Mutations in an antibody Fv modelled against a Ligilactobacillus helix-turn-helix protein

The target is a helix-turn-helix type 11 domain-containing protein from Ligilactobacillus.

Target sequence (residues cited without a prefix): MTINGIPTTDKHIIAIYNLLLNATLEKPIRTSFLKAATGLNERTIRDRINRLVFDYGIPAGTTRTQNAGYFIAKTEEELKAIYLPILAQGKEELRRVSKLKENFTNWNKEEQ

Starting Fv (heavy chain H:, light chain L:, each numbered sequentially): VH: QVQLVQSGAEVKKPGASVKVSCKAFGYTPALELIHWVRQAPGQGLEWVGWIDLEGPVTRYAQKFQGRVTMTRDTSISTAYMELSRLRSDDTAVYYCARQIIKGDLFGLQYWGQGTMVTVSS VL: DIQMTQSPSSVSASVGDRVTIACQASQSIKSDLNWYQQRPGKAPQLLIYKASSLYSGVPSRFSGSGSGTDFTLTINSLQPEDFATYYCQQDLNYPLTFGGGTKLEIK

The two are predicted to dock like this:
């Protein structure tokens, strides 16, 4: 099984990735839905989404707001909604933002 | 070619303001921040803050909070640093420096030539 | 704020020498340390990032080591162009802070 051309055997990453494919800023996939659909706790879901970003090149994320959901950024507006709130937080957030920007460029280029 | 070109030297009176420009050349999809770092004559380096060119997200050293404003004009890829209520101890060379964040690389990779700001009565 | 202390403040050496410059942080900065070279009248240039990683285009005679609070820049086989001031700088926490510098002079 591959995600973005990268092999994986992690069934949790595969499940989360498939659920995110049709999610958008307007219709995100809520954490509660991810928990119910996968049986995973919230920490594990965040870990798998983090790995989608860093290891698989997926521009996935959420907004800063409470009860926001997850999606894959398809537009510049969606990308900025994920990263602008976290730019000033800390060093790990800066690394994530840089990776999200690269992923967005590459991922959406390939979908064209 | 990644380059930073800064505006020319400035001489100011105490109490005035100064605005230094930094034009950035070259594009990368990675996150890049424009930092401002100053160096008083014969002294070491002091970080002032940063701005992202696409923002307007900024971060300032506490020492400069309330006196510094960083802005940008994305149409000409230029960052600005404005320092108000100048004092004689603000006399320094002001550098802009581009940080392109990729993996563990957080160092300031590209530096402008520096802008001398002299504050004297 | 994290204070960075460099030693020595200056060192005299000859071409071909091995030179070691120390940098100490006031609290652990893990490996989040950069080294810069500043030649007289020029802007600083990045040498080392993440304590030990050599930045692109930097000669292999430069190396960095350390973690936590104690860090070292080493220059093997000193060249004429290496006579400059060297700064360490931490990037773990804001504000970013630099050491006071070490001036490397020709003997």
């Amino acid at each position: 099984m591959t995600i973005n051309g990268i092999p994986t055997t992690d069934k949790h990453i595969i499940a989360i990735y498939n659920l995110l494919l049709n999610a958008t800023l307007e219709k995100p996939i809520r954490t509660s839905f991810l928990k119910a659909a996968t049986g995973l706790n919230e920490r594990t879901i965040r870990d798998r989404i983090n790995r989608l970003v860093f290891d698989y090149g997926i521009p996935a994320g959420t907004t800063r707001t409470q009860n926001a959901g997850y999606f894959i950024a398809k537009t510049e507006e969606e990308l900025k909604a994920i990263y602008l709130p976290i730019l000033a937080q800390g060093k790990e957030e800066l690394r994530r933002v840089s990776k999200l920007k690269e992923n967005f460029t590459n991922w959406n280029k390939e979908e064209q | 070619q990644v380059q930073l070109v800064q505006s020319g030297a400035e001489v100011k009176k105490p109490g005035a303001s100064v605005k230094v420009s930094c034009k950035a050349f070259g594009y990368t999809p990675a996150l890049e921040l424009i930092h401002w770092v100053r160096q008083a004559p014969g002294q070491g380096l002091e970080w002032v803050g940063w701005i992202d060119l696409e923002g307007p997200v900024t971060r300032y050293a506490q020492k400069f909070q309330g006196r510094v404003t960083m802005t940008r004009d994305t149409s000409i890829s230029t960052a600005y640093m404005e320092l108000s209520r100048l004092r004689s101890d603000d006399t320094a060379v002001y550098y802009c420096a581009r940080q392109i964040i990729k993996g563990d690389l957080f160092g300031l990779q590209y530096w402008g030539q520096g802008t001398m700001v002299t504050v004297s009565s | 704020d994290i204070q960075m202390t460099q030693s020595p403040s200056s060192v005299s050496a000859s071409v071909g020498d091995r030179v070691t410059i120390a940098c100490q942080a006031s609290q652990s900065i893990k490996s989040d340390l950069n080294w810069y070279q500043q030649r007289p009248g020029k802007a600083p240039q990045l040498l080392i990032y993440k304590a030990s990683s050599l930045y692109s285009g930097v000669p292999s005679r430069f190396s960095g080591s350390g973690s936590g609070t104690d860090f070292t820049l080493t220059i093997n086989s000193l060249q004429p162009e290496d006579f400059a001031t060297y700064y360490c700088q931490q990037d773990l926490n804001y504000p970013l802070t630099f050491g006071g510098g070490t001036k490397l002079e020709i003997k």

All structures and effects on binding described here are computational predictions, not measurements.

1. The first variant, with proline in place of H:Ala30, isoleucine in place of H:Leu31 and asparagine in place of H:Ile101, is predicted to be harmful. In the starting design, H:Ala30 of CDR-H1 rests on Glu102, and H:Leu31 lies among Leu87, Leu94, Val97, Ser98 and Lys101. H:Ile101 of CDR-H3 covers Leu94 and Ser98, and both it and H:Leu31 hydrogen-bond to Ser98 through the backbone. The variant cannot be placed reliably on the target. Disturbed hydrophobic packing is a plausible cause, although no single mutation can be blamed.

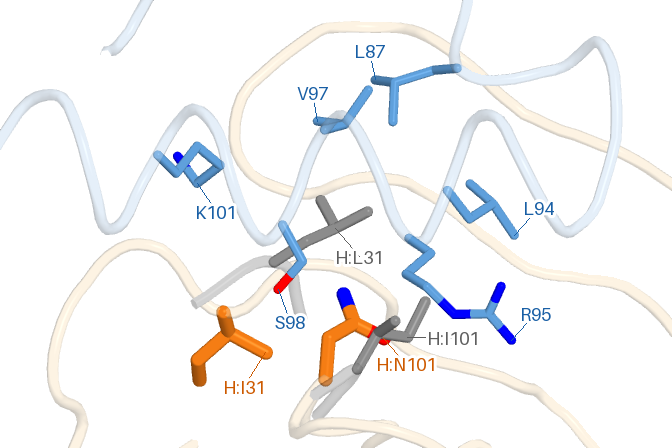
Isoleucine in place of H:Leu31 and asparagine in place of H:Ile101, overlaid on the earlier pose, with old side chains gray, new ones orange and target residues, including Leu87, Leu94 and Ser98, blue. Throughout, dashed lines are the polar contacts of just the one model drawn; the text counts only contacts that most of the models share.

2. With lysine in place of H:Pro29, alanine in place of H:Gly55 and serine in place of H:Arg59, the modelled interface improves. The CDR-H1 proline lies against Thr105, whereas lysine only grazes Thr105 and Lys101. In CDR-H2, alanine adds a faint contact with Leu84, and serine gives up the arginine's hydrogen bond to the Ala88 backbone. H:Trp50 now settles on Leu87 and Ala88, while H:Ala30 leaves Glu102 and H:Leu31 loses its bond to Ser98. The new nonpolar packing may outweigh these losses, but the mutations cannot be credited separately. All three pass into the incumbent, the best design so far.

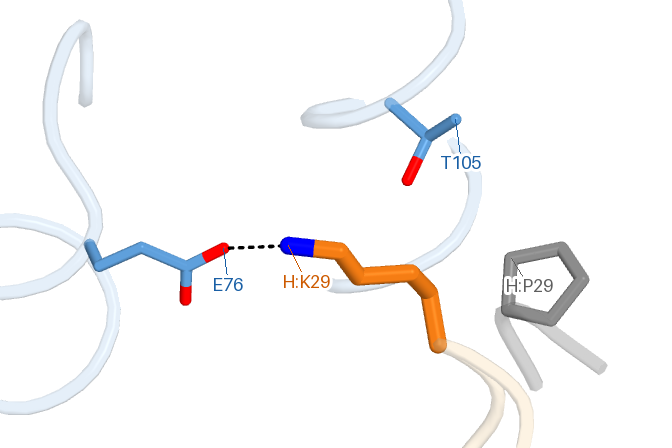
Lysine in place of H:Pro29, with target residues Glu76 and Thr105.

3. Lysine in place of H:Gly103, in CDR-H3, is predicted to be harmful. Glycine only brushes Arg95 in this incumbent, while the variant has a backbone hydrogen bond to it. H:Lys29 also gains contacts with Glu102, Thr105 and Asn106, and H:Glu54 is no longer near the like-charged Glu76. These apparently favorable changes do not explain the result.

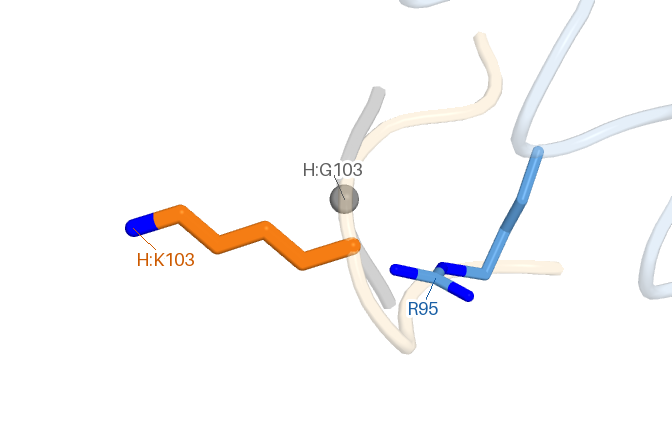
Lysine in place of H:Gly103, beside target Arg95.

4. The modelled interface deteriorates sharply with tryptophan in place of H:Leu33. This CDR-H1 leucine meets Leu94 in a simple hydrophobic contact, and the variant has no dependable bound arrangement. The double ring of tryptophan may be too large for the space.

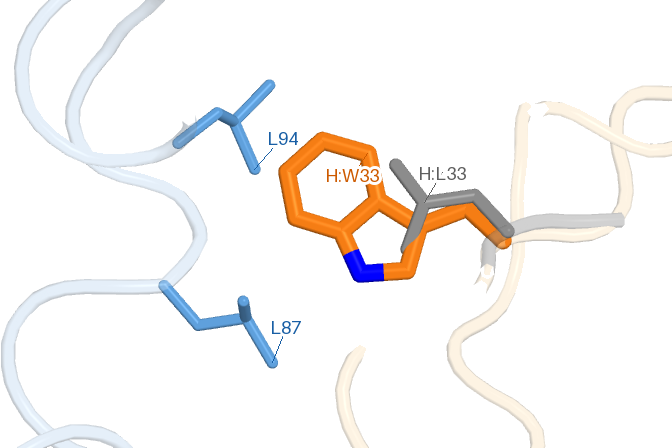
Tryptophan in place of H:Leu33, overlaid on the earlier pose with target Leu87 and Leu94.

5. Phenylalanine in place of H:Leu31 is predicted to be harmful. Leucine nestles between Leu87, Leu94, Val97, Ser98 and Lys101, whereas the phenylalanine's contacts remain uncertain. Since both side chains are hydrophobic, the site probably selects for shape as well.

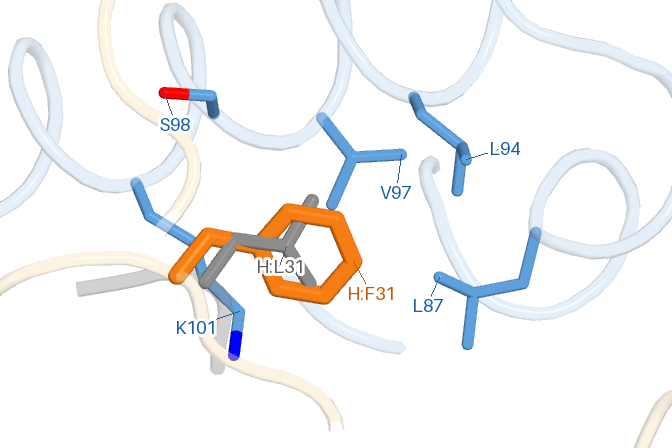
Phenylalanine in place of H:Leu31, with target Leu87, Leu94, Val97, Ser98 and Lys101.

6. When leucine stands in place of H:Phe106 in CDR-H3, the modelled interface deteriorates greatly. The ring spans Lys91, Leu94 and Arg95, and without it the Fv cannot be positioned with confidence. Lysine and arginine have long hydrocarbon stems, which a broad aromatic face may cover better than leucine can.

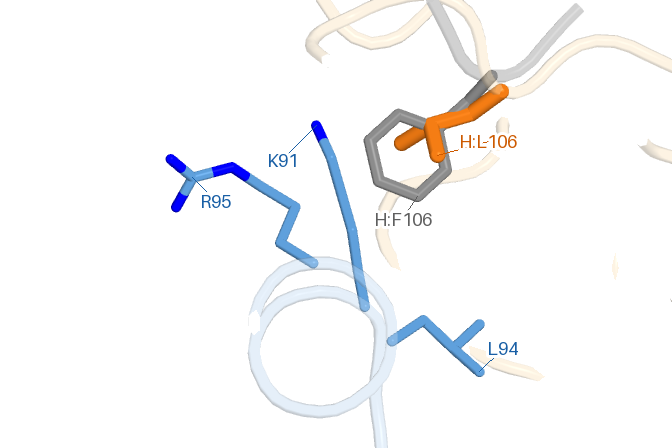
Leucine in place of H:Phe106, with target Lys91, Leu94 and Arg95.

7. Threonine in place of H:Ala30 is predicted to do harm. Alanine makes only glancing contact with Lys101, while threonine rests against Glu102. Neighboring H:Lys29 engages Glu102, Thr105 and Asn106, and H:Glu54 is no longer close to Glu76. The contacts offer no clear cause: as in variant 3, a wider footprint at this edge does not bring a better prediction.

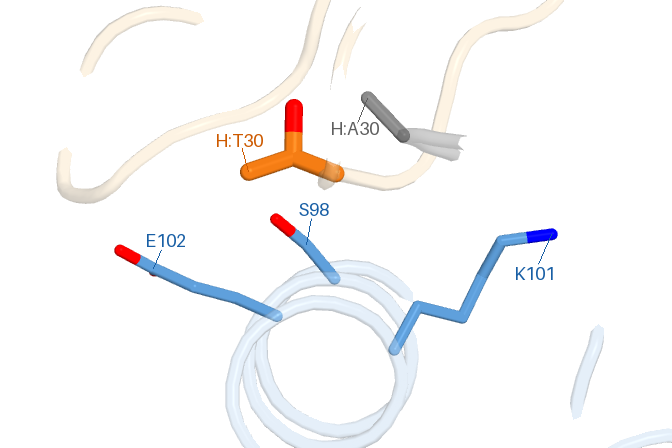
Threonine in place of H:Ala30, with target Ser98, Lys101 and Glu102.

8. Lysine in place of L:Asn93, in CDR-L3, is predicted to be helpful and joins the incumbent. Neither residue keeps a consistent contact with the target. An indirect effect on charge or loop conformation is possible, but the contacts leave the gain unexplained.

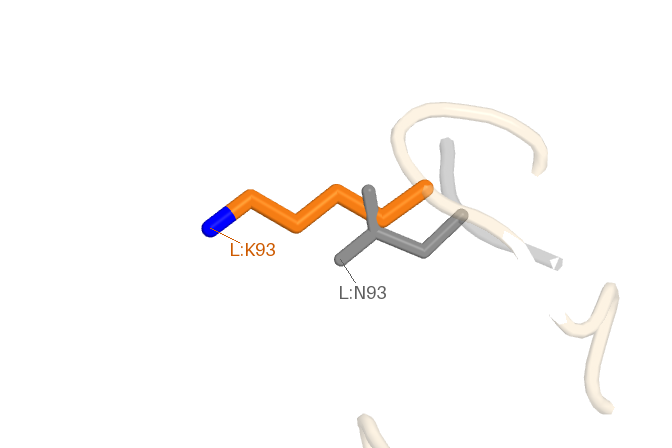
Lysine in place of L:Asn93, with no target residue near enough to be drawn.

9. Combining threonine in place of H:Lys102, proline in place of H:Phe106 and phenylalanine in place of L:Tyr94 is predicted to be very harmful. H:Lys102 and L:Tyr94 only skim Ser98 and Leu94, respectively, while H:Phe106 lies across Lys91, Leu94 and Arg95. No trustworthy complex emerges for the variant. Loss of the H:Phe106 ring is the likeliest cause given variant 6, though the other mutations may contribute.

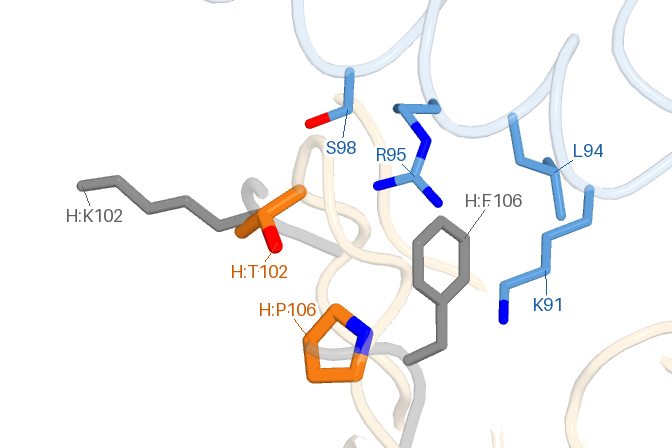
Proline in place of H:Phe106 and threonine in place of H:Lys102, overlaid on the earlier pose with target Lys91, Leu94, Arg95 and Ser98.

10. With glutamate in place of H:Lys29, aspartate in place of H:Ala30 and tryptophan in place of H:Gly103, the modelled interface deteriorates severely. In the current incumbent, the two CDR-H1 residues lightly touch Lys101, and the glycine backbone hydrogen-bonds to Arg95. The variant's placement is unresolved. Added negative charge near Glu102 or bulk in the CDR-H3 loop could be responsible, and these effects cannot be separated.

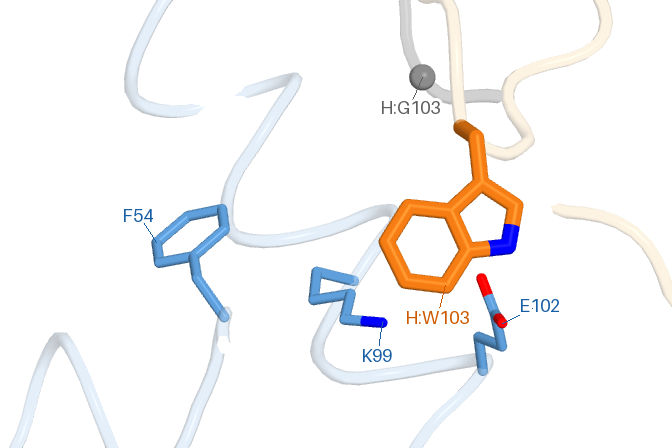
Tryptophan in place of H:Gly103, overlaid on the earlier pose with target Phe54, Lys99 and Glu102.

11. Serine in place of L:Asp91, in CDR-L3, is predicted to be strongly harmful. Aspartate forms a salt bridge with target Lys91, which the neutral serine scarcely reaches, and the backbone bond from H:Gly103 to Arg95 also disappears. This single mutation suggests that the charge pair is an anchor that also helps to seat CDR-H3.

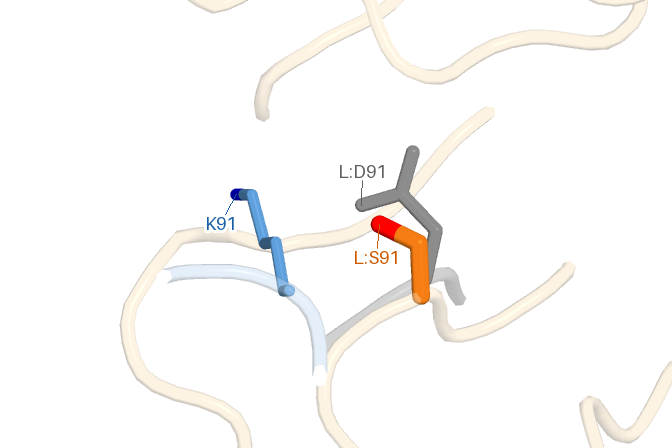
Serine in place of L:Asp91, with target Lys91.

12. The next variant has tyrosine in place of H:Phe106, glutamate in place of L:Asp91 and glutamine in place of L:Leu92, and its modelled interface deteriorates steeply. L:Leu92 has no persistent target contact, but the phenylalanine and aspartate both hold Lys91, by packing and by charge. The new contacts cannot be assigned reliably. Because an aromatic ring and an acid are retained, exact geometry may matter here, although an effect of the glutamine is not excluded.

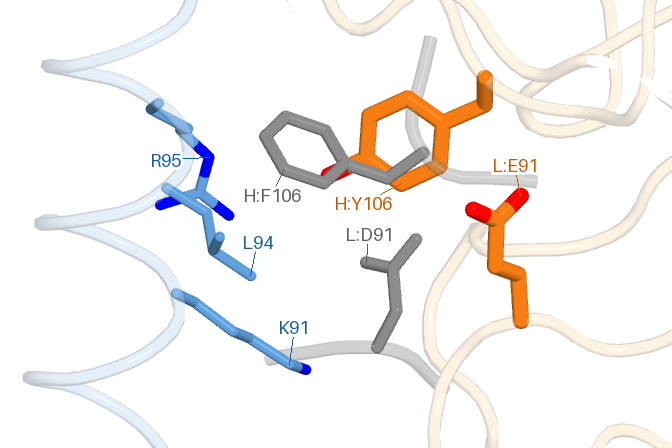
Tyrosine in place of H:Phe106 and glutamate in place of L:Asp91, with target Lys91, Leu94 and Arg95.

13. In CDR-H2, tyrosine in place of H:Trp50 is predicted to be highly harmful. Tryptophan covers Leu87 and Ala88, whereas tyrosine makes a hydrogen bond to the Leu87 backbone instead. That polar bond seems a poor exchange for the larger ring's nonpolar surface.

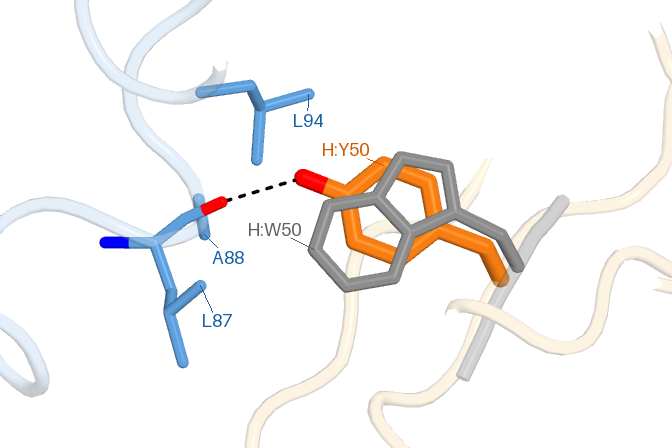
Tyrosine in place of H:Trp50, with target Leu87, Ala88 and Leu94.

14. The modelled interface deteriorates with methionine in place of H:Leu33. Firm contact with Leu94 gives way to marginal contacts with Leu87 and Leu94, and H:Trp50 comes off Leu87, although H:Glu54 now leans on Lys80. Flexible methionine may fill this hydrophobic site less snugly than leucine.

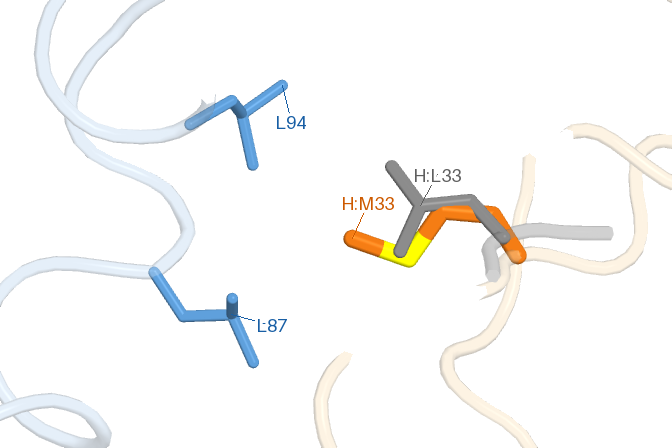
Methionine in place of H:Leu33, with target Leu87 and Leu94.

15. Together, phenylalanine in place of H:Leu33, tyrosine in place of H:Asp52 and leucine in place of H:Ile101 are predicted to be harmless but of no clear benefit, so the incumbent stays. Phenylalanine reaches Leu87 as well as Leu94. Where the CDR-H2 aspartate meets only Leu87, tyrosine lies against Tyr83, Leu84 and Leu87 and hydrogen-bonds to Tyr83 and Lys101. H:Ala55 gains packing with Leu84, and the H:Glu54 backbone bonds to Lys80. Against this, H:Leu101 keeps Leu94 but loses the packing and backbone bond with Ser98, H:Leu31 leaves Leu94, and H:Gly103 loses its bond to Arg95. The gains and losses may cancel.

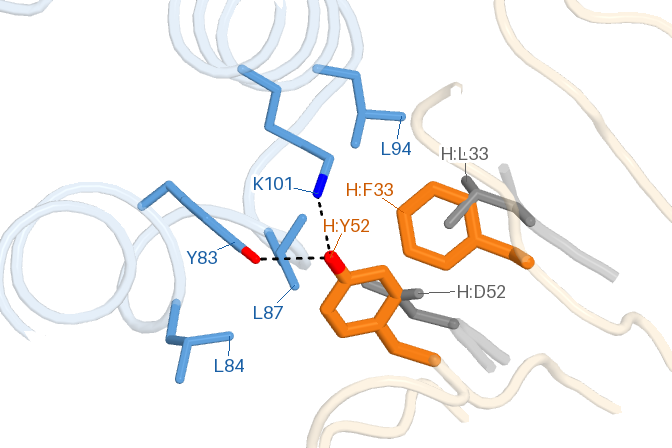
Tyrosine in place of H:Asp52 and phenylalanine in place of H:Leu33, with target Tyr83, Leu84, Leu87, Leu94 and Lys101.

16. Tyrosine in place of H:Asp52, on its own, is predicted to be helpful and is carried forward. It keeps the aspartate's contact with Leu87, extends over Tyr83 and Leu84, and hydrogen-bonds to Tyr83, while H:Ala55 closes onto Leu84. An aromatic ring with a polar tip probably suits this largely nonpolar patch better than a carboxylate. The result also implies that one or both of its companion mutations in variant 15 offset the benefit.

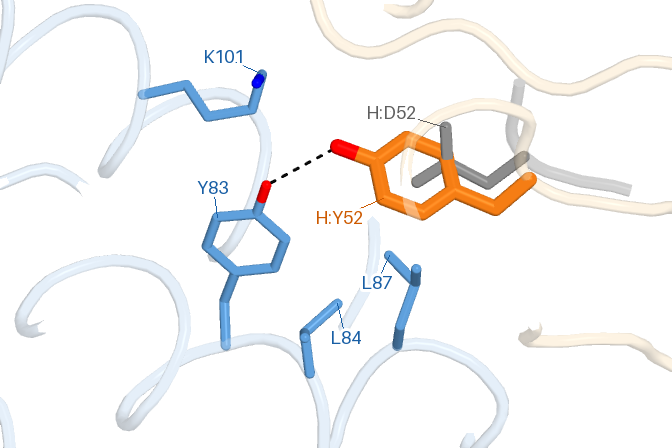
Tyrosine in place of H:Asp52, with target Tyr83, Leu84, Leu87 and Lys101.

Variant 16 is the best design overall, carrying H:Lys29, H:Tyr52, H:Ala55, H:Ser59 and L:Lys93. Its interface is modelled with confidence and is predicted to be far better than that of the starting Fv.

Final sequence: VH: QVQLVQSGAEVKKPGASVKVSCKAFGYTKALELIHWVRQAPGQGLEWVGWIYLEAPVTSYAQKFQGRVTMTRDTSISTAYMELSRLRSDDTAVYYCARQIIKGDLFGLQYWGQGTMVTVSS VL: DIQMTQSPSSVSASVGDRVTIACQASQSIKSDLNWYQQRPGKAPQLLIYKASSLYSGVPSRFSGSGSGTDFTLTINSLQPEDFATYYCQQDLKYPLTFGGGTKLEIK

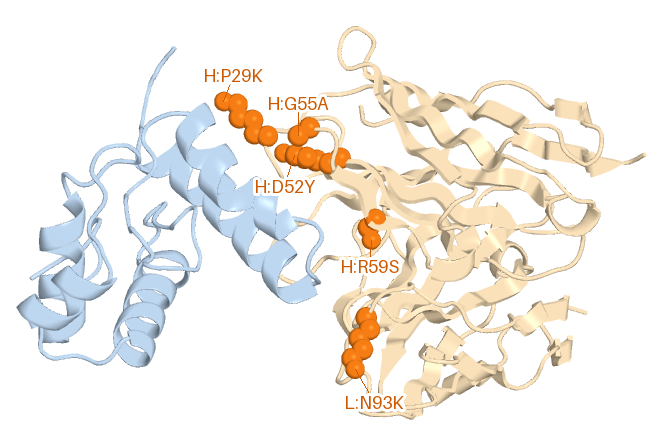
The whole final complex, with the target pale blue, the binder pale orange and side chains that differ from the start as orange spheres.

The predictions favor a binder that covers the target's helical surface from Tyr83 to Lys101 with closely fitted nonpolar side chains. Aromatic H:Tyr52 and H:Trp50, supported by the small H:Ala55 and H:Val57, suit the patch formed by Tyr83, Leu84, Leu87 and Ala88. Branched aliphatic H:Leu31, H:Leu33 and H:Ile101 suit the area around Leu94, and H:Phe106 supplies a ring against Lys91 and Arg95. The target's basic residues call for acidic partners: L:Asp91 and L:Asp32 for Lys91, H:Asp104 for Arg95 and H:Glu54 for Lys101, although only L:Asp91 is tested by mutation.

The predictions disfavor removing that acid, shrinking H:Trp50 or H:Phe106, exchanging H:Leu31 or H:Leu33 for bulkier or more flexible residues, and enlarging H:Ala30 or H:Gly103. They favor extending the packing toward Tyr83 and Leu84 while leaving the fit around Lys91 and Leu94 intact.